Side-chain changes in a nanobody against ABC-three component system middle component 6

Target, ABC-three component system middle component 6 from Lactobacillaceae (possibly one domain of it): MTRMRKMLLLDQNKTPQNTVYYLSAVIMGLLAHNDNLDYIELLERLEIQSKRDVNPIFFGLALNFLYLIDKIRLDERGNLHVS

Starting binder, a nanobody of 118 residues: QVQLVESGGGLVRPGGSLRLSCAASGSISSFVYTGWYRQAPGKQRELVARIYKDGSISYADSVKGRFTISRDNAKNAVYLQMNSLKPEDTAVYYCNALSIGPPPTAYWGQGTQVTVSS

The predicted pose of the binder on its target:
């Protein structure tokens, strides 16, 4: 049981969908406290909070997901806003 | 997908000038902004200058009046003219750009060393 649960959690944590969902949640938390954050500053804060380098591909996928479900927008000056 | 390559760094005496260039491998006409950051040893990376799609420009207070950012959309290039250089300007200078996407993506060059020393 314990070995099987550990394997399942690792598999789920490593899938692209799980990474995108996790990053999306952290991004929404950061923007809830600091609306109007520059794209680069948001990524830096995300890396600080997660205590690791964030794959820029998954960061972009998380932003695109949030944009498509109308939770954020990127303005013409590169700042992110909660919709 | 877009590569940014800096050039023009080097060693210069205080009061001297350097011109940094950043060549993009793809079209820069769709970038939200393009600009320059720098990082000195033991310090956080900082914004030096940024030029937005609409042509507006932002400078760090420490470089206003001494540095000028410009771009040439036909050549897919961004430039940083650095005059009246000081030892405090010593750093690795990074070109960066933000594309709108999809997905929105920041691009970074590998950096060029600028050293201002007697």
């Amino acid at each position: 049981m314990t070995r099987m649960r550990k394997m399942l959690l690792l598999d789920q944590n490593k899938t692209p969908q799980n990474t995108v969902y996790y990053l999306s949640a952290v991004i929404m938390g950061l923007l809830a406290h600091n609306d109007n954050l520059d794209y680069i500053e948001l990524l830096e804060r995300l890396e600080i909070q997660s205590k690791r380098d964030v794959n820029p591909i998954f960061f972009g996928l998380a932003l695109n997901f949030l944009y498509l479900i109308d939770k954020i927008r990127l303005d013409e000056r590169g700042n992110l806003h909660v919709s | 997908q877009v590569q940014l390559v800096e050039s023009g760094g080097g060693l210069v005496r205080p009061g001297g000038s350097l011109r940094l260039s950043c060549a993009a491998s793809g079209s820069i006409s769709s970038f939200v902004y393009t600009g320059w950051y720098r990082q000195a040893p033991g310090k956080q990376r900082e914004l030096v200058a940024r030029i937005y799609k609409d042509g507006s420009i932002s400078y760090a207070d420490s470089v206003k009046g001494r540095f000028t950012i410009s771009r040439d959309n036909a050549k897919n290039a961004v430039y940083l003219q650095m005059n009246s250089l000081k030892p405090e300007d010593t750093a690795v200078y990074y070109c960066n750009a933000l594309s709108i996407g999809p997905p929105p993506t920041a691009y970074w060059g590998q950096g060029t060393q600028v050293t201002v020393s007697s």

The site on the target comprised helix residues Y39, I40, E44, L63, N64, Y67 and L68, strand residues L74, D75, G78 and L80, and loop residues D38, E76 and R77. Numbering is sequential along each chain and follows no antibody scheme. All structures and binding outcomes were computed, and none was measured.

In the starting model, the binder's CDR3 lay against target Y39, N64, L74 and G78. CDR1 and CDR2 met target D38, I40 and R77. From the framework, Y37 and W108 leaned on target I40, and R45 formed a salt bridge with target E44. Each variant was made from the baseline, the best design up to that point, and compared with it.

The V32E and P103N variant's predicted affinity for the target decreased sharply. In the binder, V32 of CDR1 had rested against target R77, and P103 of CDR3 against target N64. Glutamate might in principle pair with that arginine, but the variant could not be placed reliably on the target. Either the added charge or the loss of proline's rigidity could have been responsible.

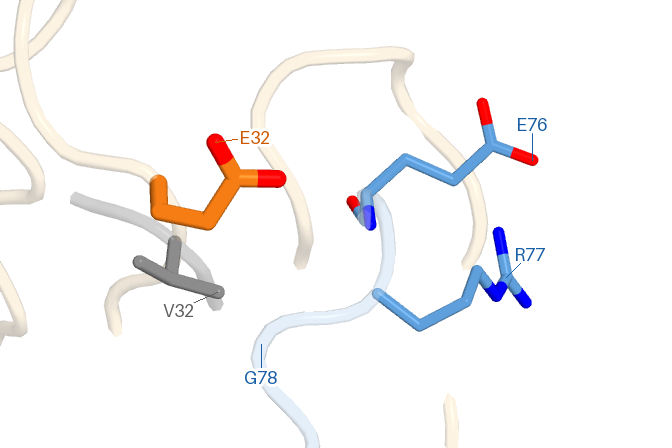
V32E beside target E76, R77 and G78, with the old side chain gray, the new one orange and the target's residues blue. The close-ups each come from a single predicted structure, whose polar contacts are dashed; the description keeps to bonds found in a majority of the models.

For this binder, Y33N with P103F was predicted to hinder binding severely. Y33 in CDR1 had hydrogen-bonded to target D38 while covering target I40. Asparagine can form hydrogen bonds but is much shorter and has no ring, and phenylalanine put a bulky group where P103 had met target N64. No dependable complex emerged to separate the two effects.

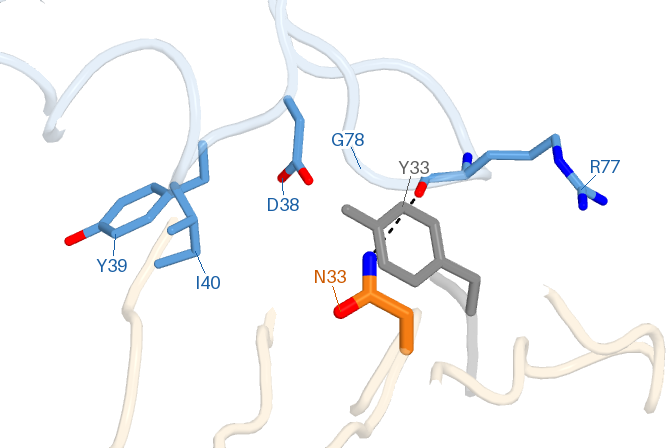
Y33N with target D38, Y39, I40, R77 and G78.

When Y33W and I100W were modeled together, the complex with the target was stabilized. W33 gave up the tyrosine's hydrogen bond to target D38 but kept contact with I40 and reached G78. In CDR3, I100 had touched only target L74, whereas W100 spread across L74, D75 and E76. The broad indole rings probably covered more surface, though neither could be credited alone. Both changes entered the baseline.

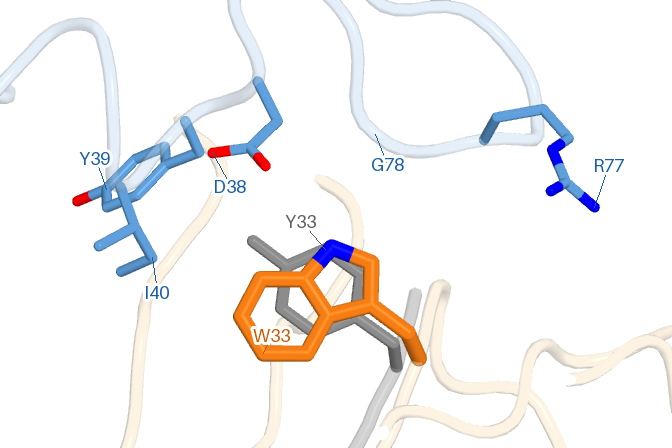
Y33W with target D38, Y39, I40, R77 and G78.

The R50K and W100K variant's computed affinity decreased. Lysine at CDR2 position 50 preserved the arginine's salt bridge with target D38. K100, however, only grazed target L74 and no longer reached D75 or E76, despite their opposite charge. The lost aromatic surface seemed the likelier cause, although lysine may also have been a poorer partner for D38.

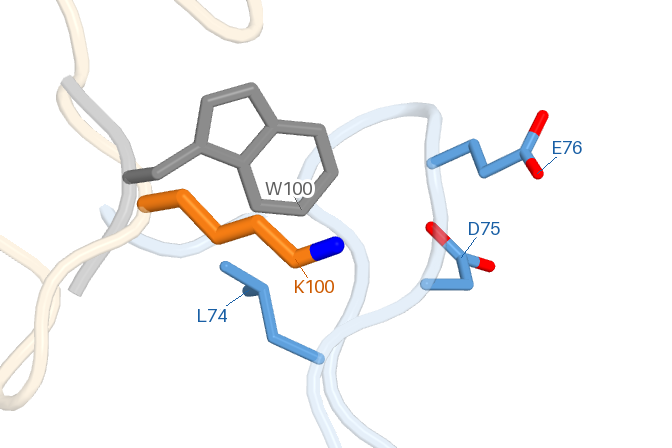
W100K with target L74, D75 and E76.

Combining S56L with L98K was predicted to hinder binding greatly. S56 in CDR2 had hydrogen-bonded to target R77, which a leucine side chain cannot do. L98 in CDR3 had lain against target Y39, and lysine brought a charge to that nonpolar contact, where it could be costly to bury. The model gave no trustworthy binding arrangement.

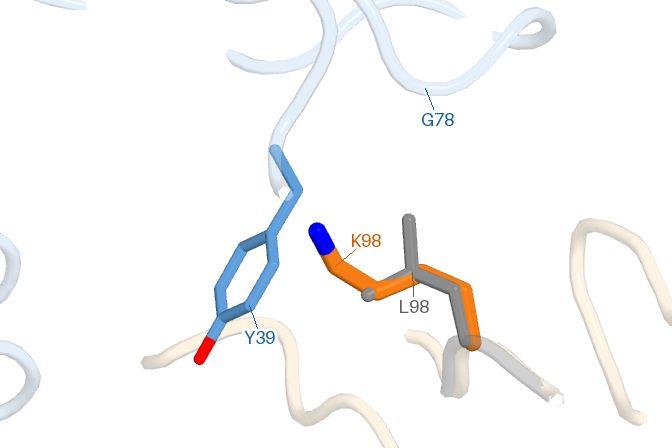
L98K, laid onto the earlier design's pose, with target Y39 and G78.

When I28V was modeled, the complex was essentially unaffected. Neither isoleucine nor valine at this CDR1 position made a consistent contact with the target, so removing one carbon probably had little to disturb. The baseline kept I28.

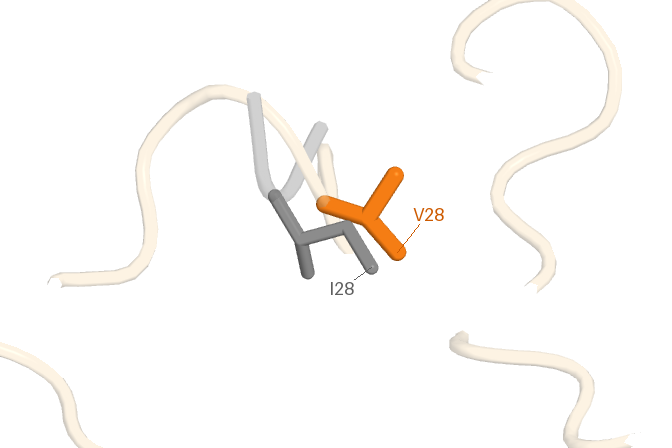
I28V, with no target residue close enough to be drawn.

The V32E and L98V variant's predicted affinity fell steeply. Glutamate again replaced the valine beside target R77, while the shorter V98 may have been unable to reach target Y39 as leucine had. The binder's position became too uncertain to read contacts. V32E had now appeared in two strongly disfavored pairs, which made it suspect without isolating it.

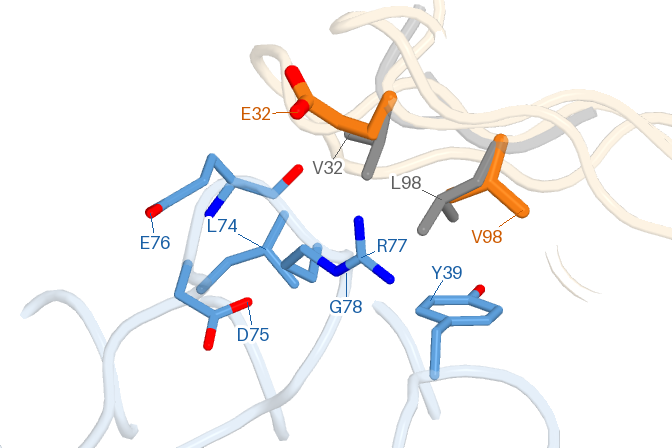
V32E and L98V, laid onto the earlier design's pose, with target Y39, L74, D75, E76, R77 and G78.

For this binder, L98G with P103F was computed to be very damaging to binding. Glycine removed the side chain that had met target Y39, and phenylalanine replaced a proline that in this baseline sat against target G60. No credible complex formed. Both changes would also loosen the CDR3 backbone, which may have added to the cost.

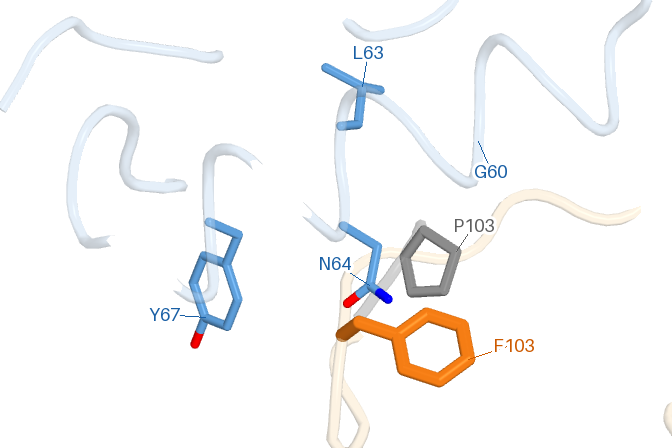
P103F with target G60, L63, N64 and Y67.

When P104F was modeled, the stability of the complex was about unchanged. P104 in CDR3 had touched target Y39 and L74, with a backbone hydrogen bond to Y39. Phenylalanine kept both side-chain contacts, extended to target L63, N64, Y67 and L80, and made its backbone hydrogen bond to N64 instead. Binder P103 lost touch with target G60. The wider reach brought no clear gain, for reasons the contacts did not reveal, and the change was not kept.

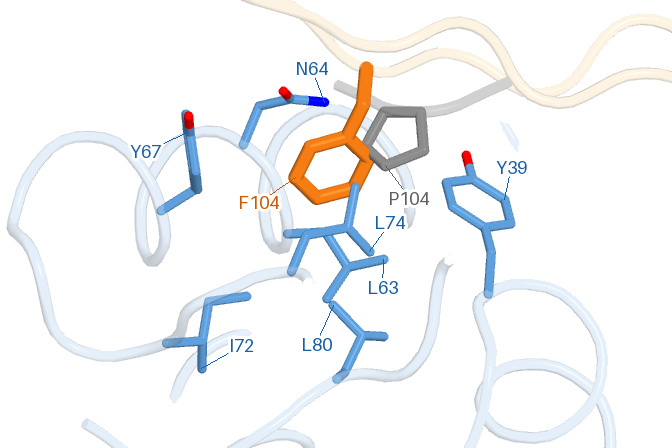
P104F with target Y39, L63, N64, Y67, L74 and L80.

The P104I variant's predicted affinity increased. Isoleucine retained target Y39 and L74, added Y67, and also moved the backbone hydrogen bond from Y39 to N64. Elsewhere, binder V32 came away from target R77 and binder P103 from target G60. Since phenylalanine had made the same hydrogen bond without benefit, the gain probably reflected how this compact, branched side chain fitted the hydrophobic pocket. P104I joined the baseline.

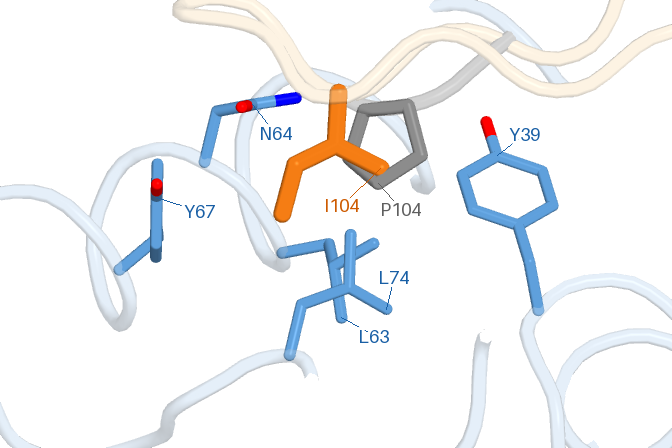
P104I with target Y39, L63, N64, Y67 and L74.

S99L with I104T was predicted to hinder binding strongly. S99 in CDR3 had only brushed target L74, and leucine made no lasting contact. T104 kept target Y39 and the backbone bond to N64, and gained L63 and a further hydrogen bond to N64, but lost Y67 and L74. Binder W100 shifted from target D75 toward Y67 and L80, P103 regained target G60, and W33 left target D38 and G78. Polar bonding may have been a poor trade for hydrophobic filling, though S99L could have shared the blame.

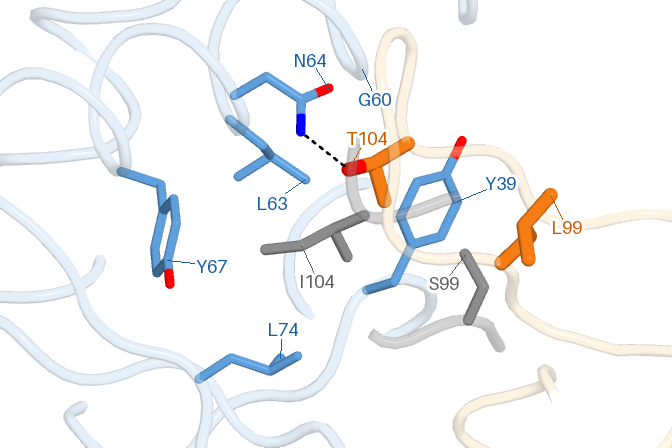
I104T and S99L with target Y39, G60, L63, N64, Y67 and L74.

When S56Y and W100Y were modeled, the complex was about as stable as before. Y56 lay against target R77 in place of serine's hydrogen bond, and Y100 held target L74 but not D75 or E76. Binder P102 picked up target Y67, while W33 lost target D38 and G78. Gains and losses may have cancelled, or both positions may simply accept tyrosine. The baseline stood.

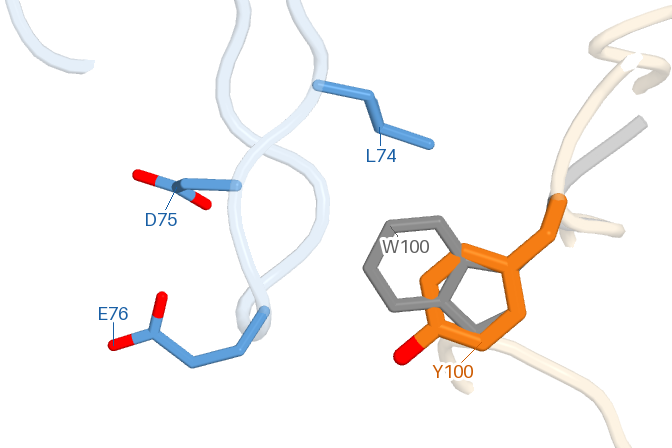
W100Y with target L74, D75 and E76.

The S99Y variant's computed affinity decreased. Tyrosine found no stable partner on the target, where serine had lightly touched L74. Binder V32 recovered target R77, but W33 lost target I40. The effect therefore looked indirect, perhaps a bulky residue disturbing how the loops sat, which would also fit the earlier variant containing S99L.

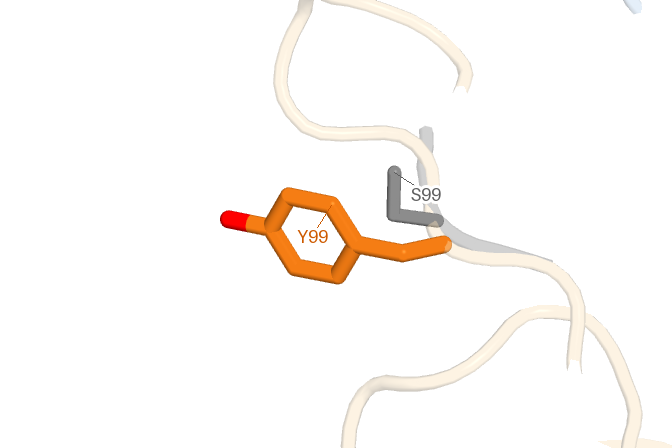
S99Y, with no target residue near enough to be drawn.

For this binder, D54S with A106E was predicted to hinder binding severely. D54 in CDR2 had formed a salt bridge with target R77 in this baseline, and serine removed the charge. A106 in CDR3 had sat against target Y39, where glutamate introduced a larger, charged group. Either could explain why the model found no convincing placement.

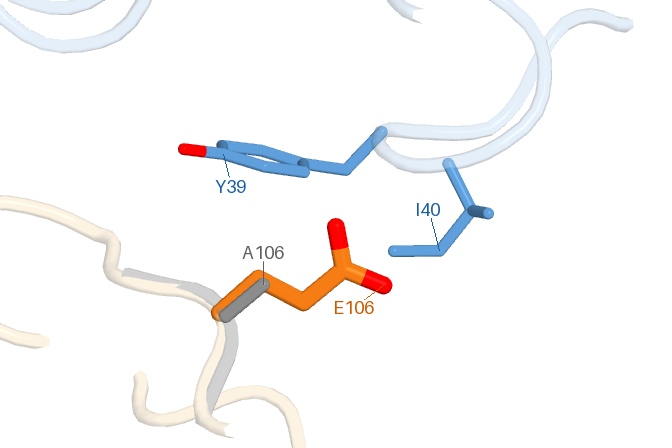
A106E, laid onto the earlier design's pose, with target Y39 and I40.

When P103T and A106P were modeled, the complex was stabilized. T103 settled against target N64, which the proline had only skimmed, and P106 kept alanine's contact with target Y39. Target Y67 gained hydrogen bonds from binder W100 and the backbone of G101. Binder V32 returned to target R77, while W100 let go of target E76. Removing one proline and adding another plausibly reshaped CDR3 to suit Y67, but the contributions were not separated. Both changes were carried into the baseline.

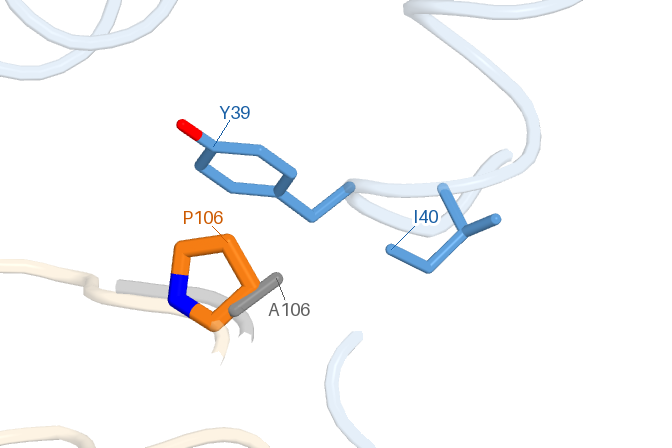
A106P with target Y39 and I40.

The R50L and I104V variant's predicted affinity dropped sharply. Leucine could not replace the salt bridge from R50 to target D38. Valine was a carbon short of I104, which by now touched target Y39, L63, Y67 and L74. With no reliable complex to inspect, both the missing charge and an underfilled pocket remained possible causes.

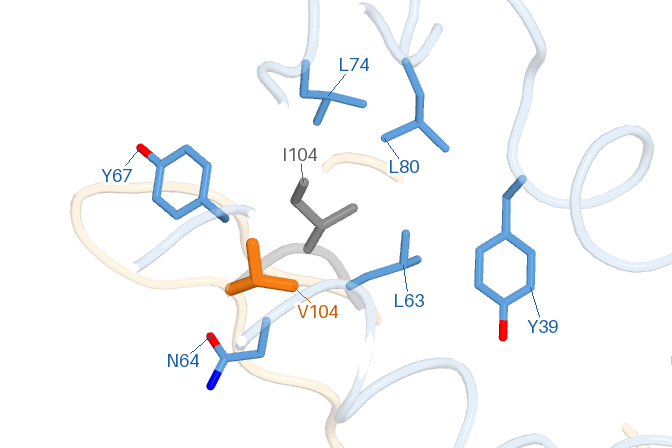
I104V with target Y39, L63, N64, Y67, L74 and L80.

R50Y with T103I was expected from the model to hinder binding greatly. Tyrosine removed the positive charge facing target D38, and isoleucine replaced the small polar residue against target N64 with a larger nonpolar one. The binder again had no well-defined position. Both variants lacking a cation at position 50 had lost their placement whereas the lysine variant had not, suggesting that the salt bridge mattered, although each carried a second change.

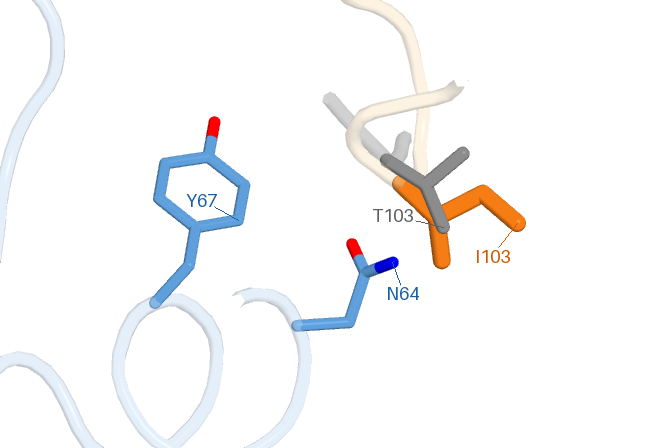
T103I with target N64 and Y67.

When I104L was modeled, the complex was strongly destabilized. Leucine still touched target Y39 and L74 but lost L63, Y67 and the backbone hydrogen bond to N64. The hydrogen bonds from binder W100 and G101 to target Y67 also disappeared, as did W100's contact with target D75. Leucine matches isoleucine in size but branches one carbon further out, so shape appeared to govern both the fit in the pocket and the seating of the neighboring loop. I104 was retained.

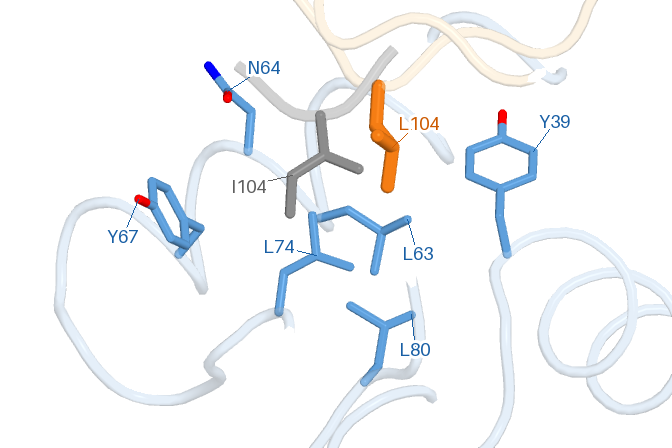
I104L with target Y39, L63, N64, Y67, L74 and L80.

The best design overall carried Y33W, I100W, P103T, P104I and A106P. Its predicted binding was far better than that of the starting nanobody, and its interface was modeled with confidence.

Final sequence: QVQLVESGGGLVRPGGSLRLSCAASGSISSFVWTGWYRQAPGKQRELVARIYKDGSISYADSVKGRFTISRDNAKNAVYLQMNSLKPEDTAVYYCNALSWGPTITPYWGQGTQVTVSS

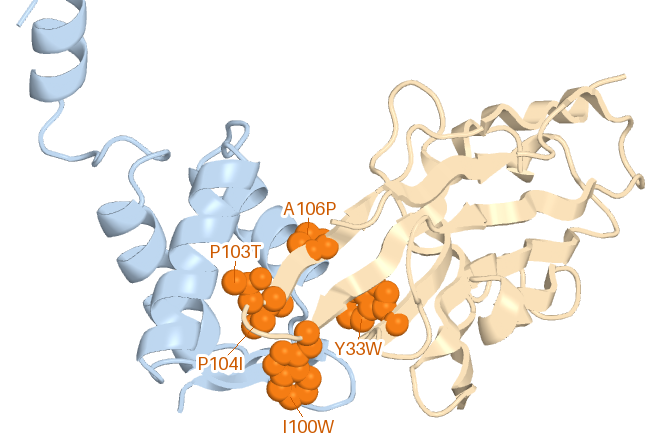
The whole final complex, with the target pale blue, the binder pale orange and the side chains that differ from the start as orange spheres.

Taken together, the predictions favored a binder whose CDR3 fitted closely into the hydrophobic surface formed by target Y39, L63, Y67 and L74. The clearest preference, resting on single changes, was for isoleucine at binder position 104, with its backbone bonded to target N64. Proline and phenylalanine were less favorable there and leucine much less so. Around it, the favored design placed L98 and P106 against target Y39, T103 against target N64, and W100 over target L74 and D75, with W100 and the G101 backbone hydrogen-bonded to target Y67. Tyrosine at 100 was tolerated alongside S56Y.

On the polar side of the site, the models favored a positive charge at binder position 50, arginine in the best design, facing target D38, and a large aromatic at 33 over target D38 and G78. Target R77 was met by binder V32, Y52 and S56, and target I40 by framework Y37 and W108.

The predictions argued against bulk at binder position 99 and against leucine at 104. More tentatively, because these changes came only in pairs, they disfavored glutamate at 32 or 106, asparagine at 33, lysine at 100, a shortened or charged residue at 98, phenylalanine, isoleucine or asparagine at 103, threonine or valine at 104, leucine at 56, and removal of the charge at 50 or 54.